Scientist: The target is an HPt domain-containing protein from Duganella violaceicalia, or possibly just one domain of it, and the binder is an 86-residue minibinder.

Target sequence: MQQSRAALLDLEELQDIYDDGALRVLLVQVRQHLTTDAASMHTEAASGAFADCTTTIHRLKSMLMFLSGERLRADFEDVEAALLNAPSAIATTLLRLQQQLDRFDAELAEALARLP

Starting binder: KIEIENVMDDAREFNRDSLKGIKLDTLTLDELQLALILVIIAIKKIERLSKTQGHHEEAARVVKASEVVKEKLEEAIVKKKAELAQ

Predicted complex (target, then binder):
């Protein structure tokens, strides 16, 4: 219940907008895109395809900034800065982002499990 | 920057990307529907944050721009559904 445990997903806001059926579809789609793009960002960075990685990060950021509060912004900004200035140092920054994406995905899974 | 300013920046970027007309024609129905969901969420979030964080005139302008994008996405969805139904 401390600040470090505040939810990344603003589920209450989504529930105000969407009924359970629409919310299930939304959450499944977000998980699918999240899984795909997270895998791509690691592959692209490891192979030195940093322009592709930048595109993948932009796509993830565009999706997640509206679904979460400010809790993910710093991690995305760190990756964007690393891609621009020091791509060889990106692995640690991607790991930190991945840990946050895993937490976000766990919240998506929990929300899905609670839907009828 | 405070949260409303960041969210307005994110929405402006989303809107610019969406208004590249040829891009909408290349999206699948699922991708269009996700984009519509996201712009609706952005509008609601900007409206909520403006109530406590200010920027009322700027937020209204961004919301109005996002409503245009929402309408274009709705039109693209109708068109895509018609194409799939032949």
């Amino acid at each position: 219940m401390q600040q470090s445990r505040a939810a990344l997903l603003d589920l209450e806001e989504l529930q105000d907008i969407y009924d359970d059926g629409a919310l299930r579809v939304l959450l499944v789609q977000v998980r699918q895109h999240l899984t795909t793009d997270a895998a791509s960002m690691h592959t692209e960075a490891a192979s030195g395809a940093f322009a592709d990685c930048t595109t993948t990060i932009h796509r993830l950021k565009s999706m997640l900034m509206f679904l979460s509060g400010e809790r993910l912004r710093a991690d995305f900004e760190d990756v964007e800065a690393a891609l621009l200035n020091a791509p060889s140092a990106i692995a640690t920054t991607l790991l930190r982002l991945q840990q946050q994406l895993d937490r976000f995905d766990a919240e998506l899974a929990e929300a899905l499990a609670r839907l009828p | 920057k405070i949260e409303i300013e960041n969210v307005m920046d994110d929405a402006r970027e989303f809107n610019r990307d969406s208004l590249k007309g040829i891009k909408l024609d290349t999206l699948t129905l699922d991708e269009l529907q996700l984009a519509l969901i996201l712009v609706i969420i952005a509008i609601k979030k900007i409206e909520r944050l403006s109530k406590t964080q200010g920027h009322h005139e700027e937020a209204a302008r961004v919301v109005k721009a996002s409503e245009v994008v929402k309408e274009k996405l709705e039109e693209a969805i109708v068109k895509k559904k018609a194409e799939l139904a032949q």

What is the site like?

Colleague: It is mostly helical. The target presents hydrophobic L14, I17, L26, M63, F66 and L67, the loop residue Y18, and polar E13, Q29, H33, H58, E70 and R73. The binder meets them with its first two helices. All structures here are computed, and each change in binding comes from a model's assessment of the predicted interface, not from measurement.

Scientist: Take F to L at position 14 of the binder, with K to A at position 44. The old side chains rest on target F66 and I17, respectively.

Colleague: This variant is more likely to bind, by the model, and becomes the parent sequence. Both contacts survive, and binder L34 gains target M63. Smaller side chains may let the helices settle closer, though neither mutation can be credited alone.

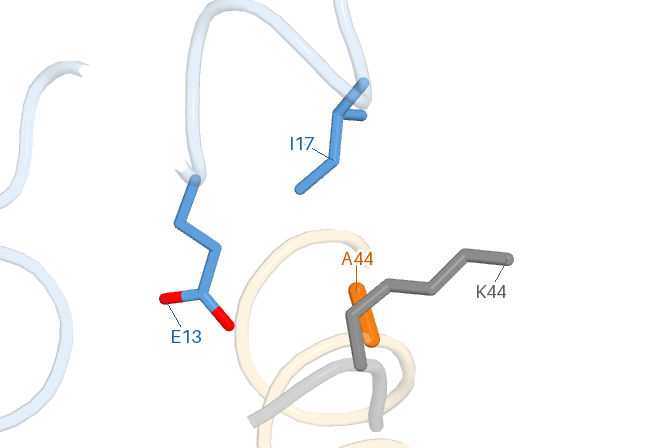
K to A at position 44 near target E13 and I17, with the old side chain gray, the new one orange and target residues blue. Only one of the repeated predictions is pictured each time, with dashes for its possible hydrogen bonds; a bond that most other predictions lack is treated as absent in the text.

Scientist: What about L to Q at position 38 and I to F at position 40? L38 lies against target M63 and F66, while I40 grazes target I17 and Y18.

Colleague: The predicted effect is strongly negative, and the model cannot place the binder reliably. Burying a polar amide in that hydrophobic patch is a plausible cost.

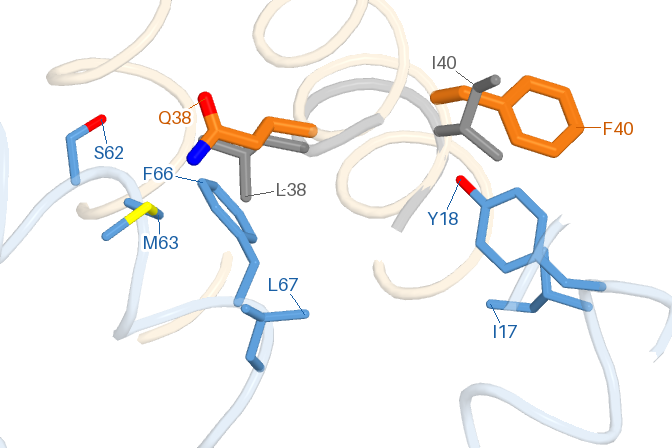
L to Q at position 38 and I to F at position 40, with target I17, Y18, M63 and F66.

Scientist: And I to V at position 37 with I to L at position 40? I37 touches target L26 and makes a backbone hydrogen bond with target Y18, which I40 brushes.

Colleague: That is expected to hurt. V37 keeps those contacts and L40 remains peripheral, but binder A11 and K45 stop packing against target F66. The local contacts offer no clear explanation.

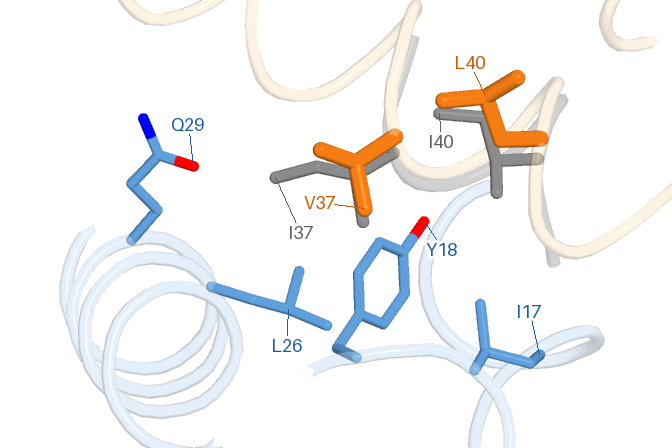
I to V at position 37 and I to L at position 40, with target Y18 and L26.

Scientist: Suppose we make I to Y at position 41 and A to V at position 44. I41 sits against target L14 and F66, and A44 against target I17.

Colleague: By the model, the variant is far less likely to bind. Y41 reaches more residues and hydrogen-bonds to target E13, and V44 keeps I17, yet binder L38 and K45 lose target F66. The added bulk may wedge the helix away.

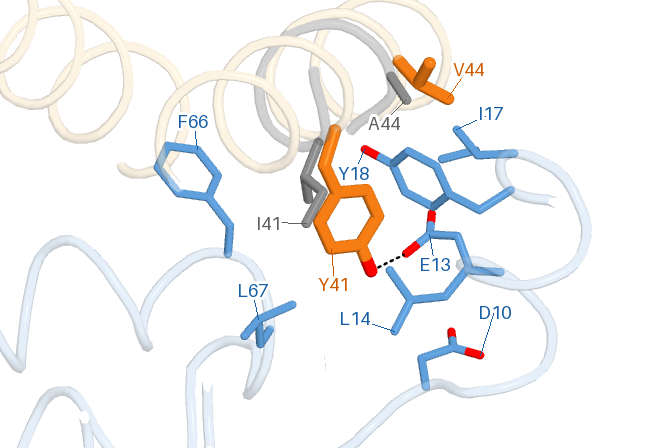
I to Y at position 41 and A to V at position 44, with target E13, L14, I17 and F66.

Scientist: How about L to F at position 14 and A to Q at position 44? The parent residues contact target F66 and I17, respectively.

Colleague: Expect it to hurt considerably. F14 adds target S62 and Q44 still meets I17, but binder D17 loses its hydrogen bond to target H58, and binder L34 leaves target M63. This again suggests that small residues fit better at one or both positions.

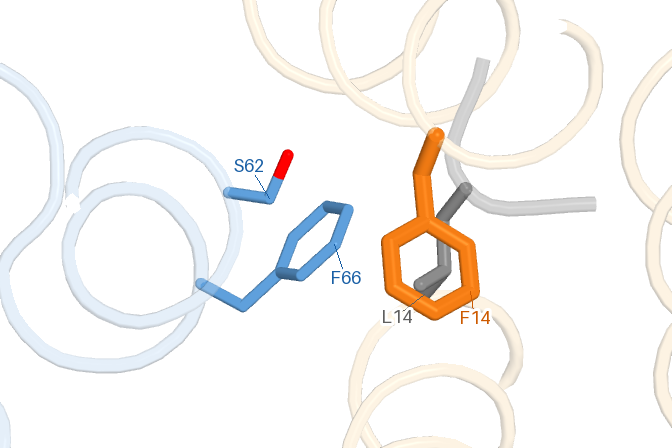
L to F at position 14, with target S62 and F66.

Scientist: Consider I to F at position 41 and R to H at position 48. I41 packs against target L14 and F66, and R48 forms salt bridges with target D10 and E13.

Colleague: The predicted effect is large and negative. The binder shifts, taking F41 over to target Y18, A22, L23 and L26, while H48 lies on target D16 and I17 without the salt bridges. A ring may be too big for the space I41 fills.

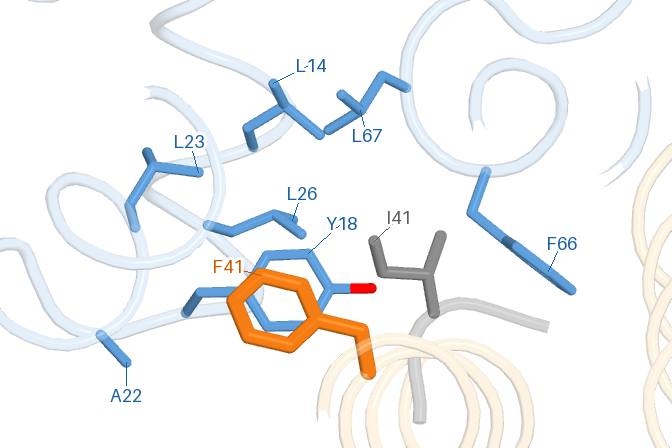
I to F at position 41, with target L14, Y18, L26 and F66.

Scientist: What of E to Q at position 13 and K to S at position 45? Binder E13 hydrogen-bonds to target H58. K45 pairs with target D10 and E13 and leans on target F66.

Colleague: The variant is much less likely to bind, by the model, and no dependable pose emerges. Serine has neither lysine's reach nor its charge, which may matter beside those acids, although the binder also loses a charge at 13.

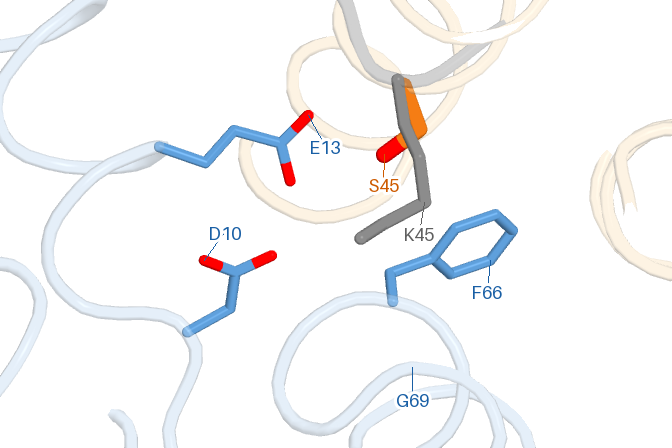
K to S at position 45, overlaid on the parent's pose, with target D10, E13 and F66.

Scientist: Take N to D at position 6 and L to F at position 38. N6 hydrogen-bonds to target E70 and touches target R73, and L38 contacts target M63 and F66.

Colleague: These are expected to hurt badly. D6 loses the hydrogen bond and puts a negative charge beside E70, which probably repels it. F38 keeps M63 but trades F66 for target L67.

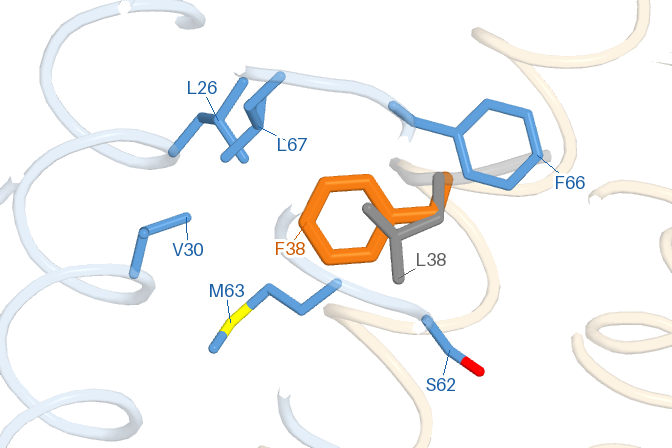
L to F at position 38, with target M63, F66 and L67.

Scientist: And N to P at position 6 with L to I at position 34? N6 engages target E70 and R73, while L34 covers target H33 and M63.

Colleague: The predicted effect is sharply negative. P6 hardly reaches either partner, and proline tends to disrupt helices. I34 keeps H33 but exchanges M63 for target Q29, so both mutations could contribute.

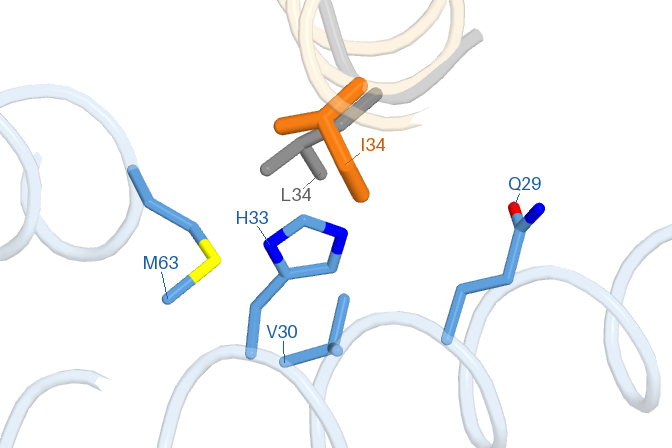
L to I at position 34, with target Q29, H33 and M63.

Scientist: What happens with E to D at position 13 and R to M at position 48? The old residues bond to target H58 and to target D10 and E13, respectively.

Colleague: Binding becomes far less likely, by the model. Neither replacement holds a consistent contact. Aspartate is probably too short to reach the histidine, and methionine cannot form salt bridges.

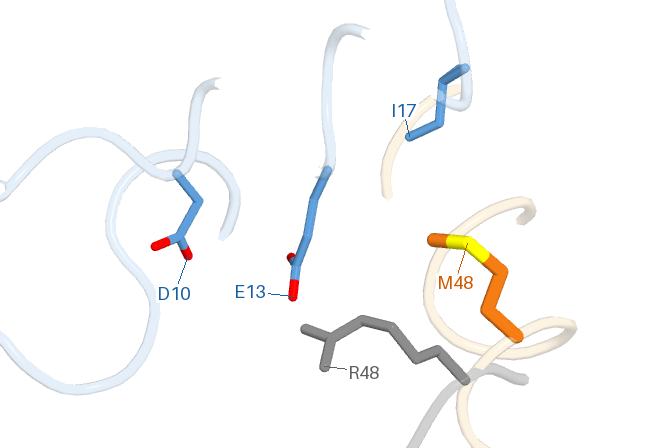
R to M at position 48, with target D10 and E13.

Scientist: How about E to D at position 3 and R to F at position 48? E3 lies against the similarly charged target E70, and R48 pairs with target D10 and E13.

Colleague: The pair is expected to hurt greatly, leaving the binder's placement uncertain. Arginine's charge is again gone from beside the target's acids, which suggests that it matters, though a second mutation always accompanies its loss.

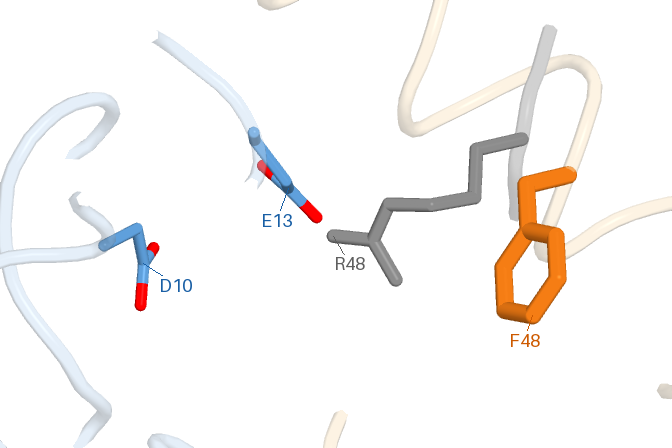
R to F at position 48, with target D10 and E13.

Scientist: Consider A to V at position 11 and D to Y at position 17. A11 touches target F66, and D17 hydrogen-bonds to target H58.

Colleague: The predicted effect is heavily negative. V11 retains F66, but Y17 merely lies against H58, and binder E13 loses that histidine too. The ring may displace both hydrogen bonds.

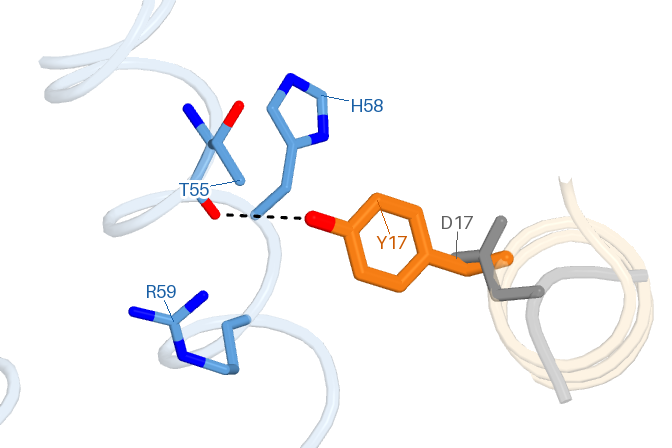
D to Y at position 17, with target T55, H58 and R59.

Scientist: What about L to N at position 19 and D to E at position 30? L19 has no lasting target contact, and D30 only skims target H33.

Colleague: By the model, this variant is less likely to bind. N19 stays off the interface, E30 grazes target Q32 and H33, and binder K45 loses its salt bridge to target D10. The link to the mutations is unclear.

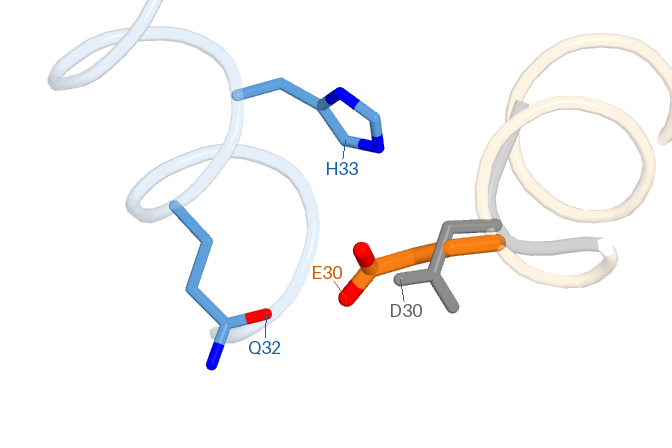
D to E at position 30, with target Q32 and H33.

Scientist: Suppose N to D at position 6 comes with A to Q at position 44. N6 bonds to target E70, and A44 rests on target I17.

Colleague: That is expected to hurt. D6 again faces E70 with a like charge and no hydrogen bond. Q44 keeps I17, but binder I37 loses its backbone bond to target Y18. Repulsion and crowding are both plausible.

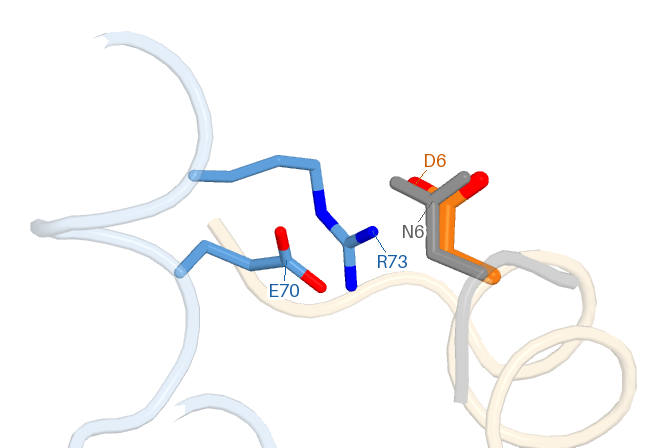
N to D at position 6, with target E70 and R73.

Scientist: And D to Y at position 17 with L to R at position 34? D17 bonds to target H58, and L34 packs against target H33 and M63.

Colleague: The variant is far less likely to bind, by the model, which settles on no trustworthy arrangement. Losing a polar anchor while putting a charge beside M63 may be too much together.

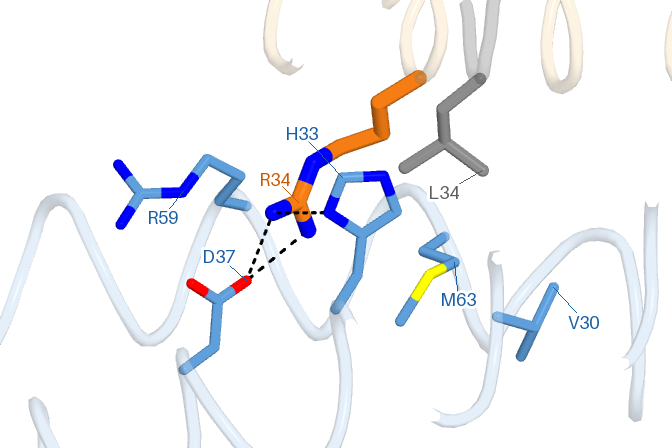
L to R at position 34, with target H33, D37, R59 and M63.

Scientist: Take D to S at position 30 and E to A at position 31. Both acids make only glancing contact with target H33.

Colleague: The predicted effect is positive, so this becomes the parent sequence. S30 forms side-chain and backbone hydrogen bonds with H33, while A31 remains marginal. A small hydroxyl seems to suit this edge, though removing two negative charges could also contribute.

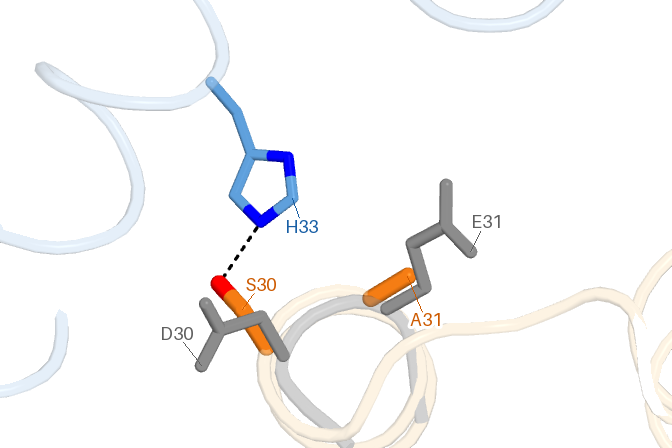
D to S at position 30 and E to A at position 31, with target H33.

Scientist: What of V to T at position 7 and I to Q at position 37? V7 brushes target F66. I37 touches target L26 and has a backbone bond with target Y18.

Colleague: These are expected to help, and both pass into the parent sequence. T7 still only brushes F66. Q37 keeps the old contacts, packs against Y18 and adds a hydrogen bond to it. Glutamine probably suits a spot offering both nonpolar surface and a polar partner, although it never appears without T7.

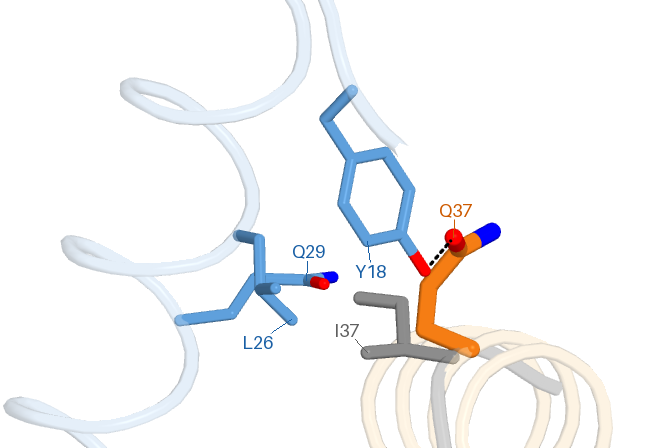
I to Q at position 37, with target Y18, L26 and Q29.

Scientist: How about L to R at position 34 and L to I at position 38? Both leucines touch target M63, and L34 also meets target H33.

Colleague: The model makes this variant less likely to bind. I38 contacts M63 and target F66. R34 gains a salt bridge with target D37 and hydrogen bonds to H33 and the backbone of target R59, but leaves M63 and nears R59's positive charge. Binder S30 and Q33 also lose their bonds to target H33 and Q29, so the losses may outweigh the gains.

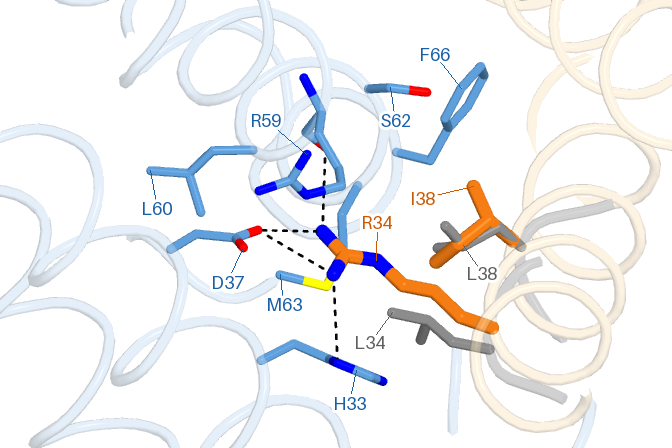
L to R at position 34 and L to I at position 38, with target H33, D37, R59, M63 and F66.

Scientist: And D to N at position 17 with K to N at position 45? D17 hydrogen-bonds to target H58, and K45 now just lies against target E13.

Colleague: The predicted effect is strongly negative, with no credible pose. Both mutations remove a charge, and lysine may matter near the target's acids even without a steady salt bridge.

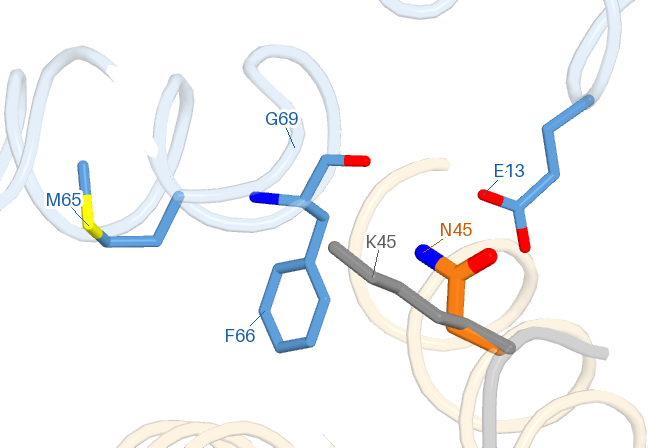
K to N at position 45, overlaid on the parent's pose, with target E13, M65 and F66.

Scientist: Which design comes out best overall?

Colleague: The one carrying T7, L14, S30, A31, Q37 and A44. By the model, it is far more likely to bind than the starting binder, and its predicted interface is confident.

Final binder: KIEIENTMDDARELNRDSLKGIKLDTLTLSALQLALQLVIIAIAKIERLSKTQGHHEEAARVVKASEVVKEKLEEAIVKKKAELAQ

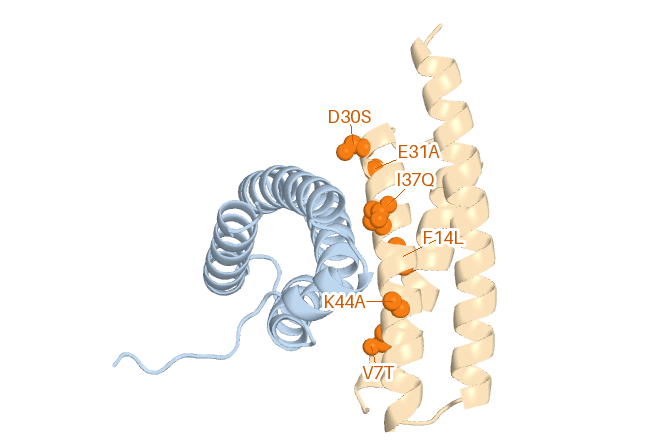
The final complex, with the target pale blue, the binder pale orange and side chains that differ from the start as orange spheres.

Scientist: So what does this target want from a binder?

Colleague: The predictions favor a hydrophobic center of modest side chains. Binder L14, I41 and A42 sit on target F66, binder L34 and L38 cover target M63, and binder A44 leaves room for target I17.

Around that center, they favor polar partners of the right length. Binder N6 bonds to target E70, binder D10 to target R73, and binder E13 and D17 to target H58. Binder S30, Q33 and Q37 bond to target H33, Q29 and Y18, respectively, while binder K45 and R48 put positive charge beside target E13.

The mutations come in pairs, so individual preferences are inferred. Still, the predictions argue against aromatic rings at binder positions 14, 17, 38 and 41, extra bulk at 44, aspartate or proline at 6, arginine at 34, glutamine at 38, and removing the positive charge at 45 or 48.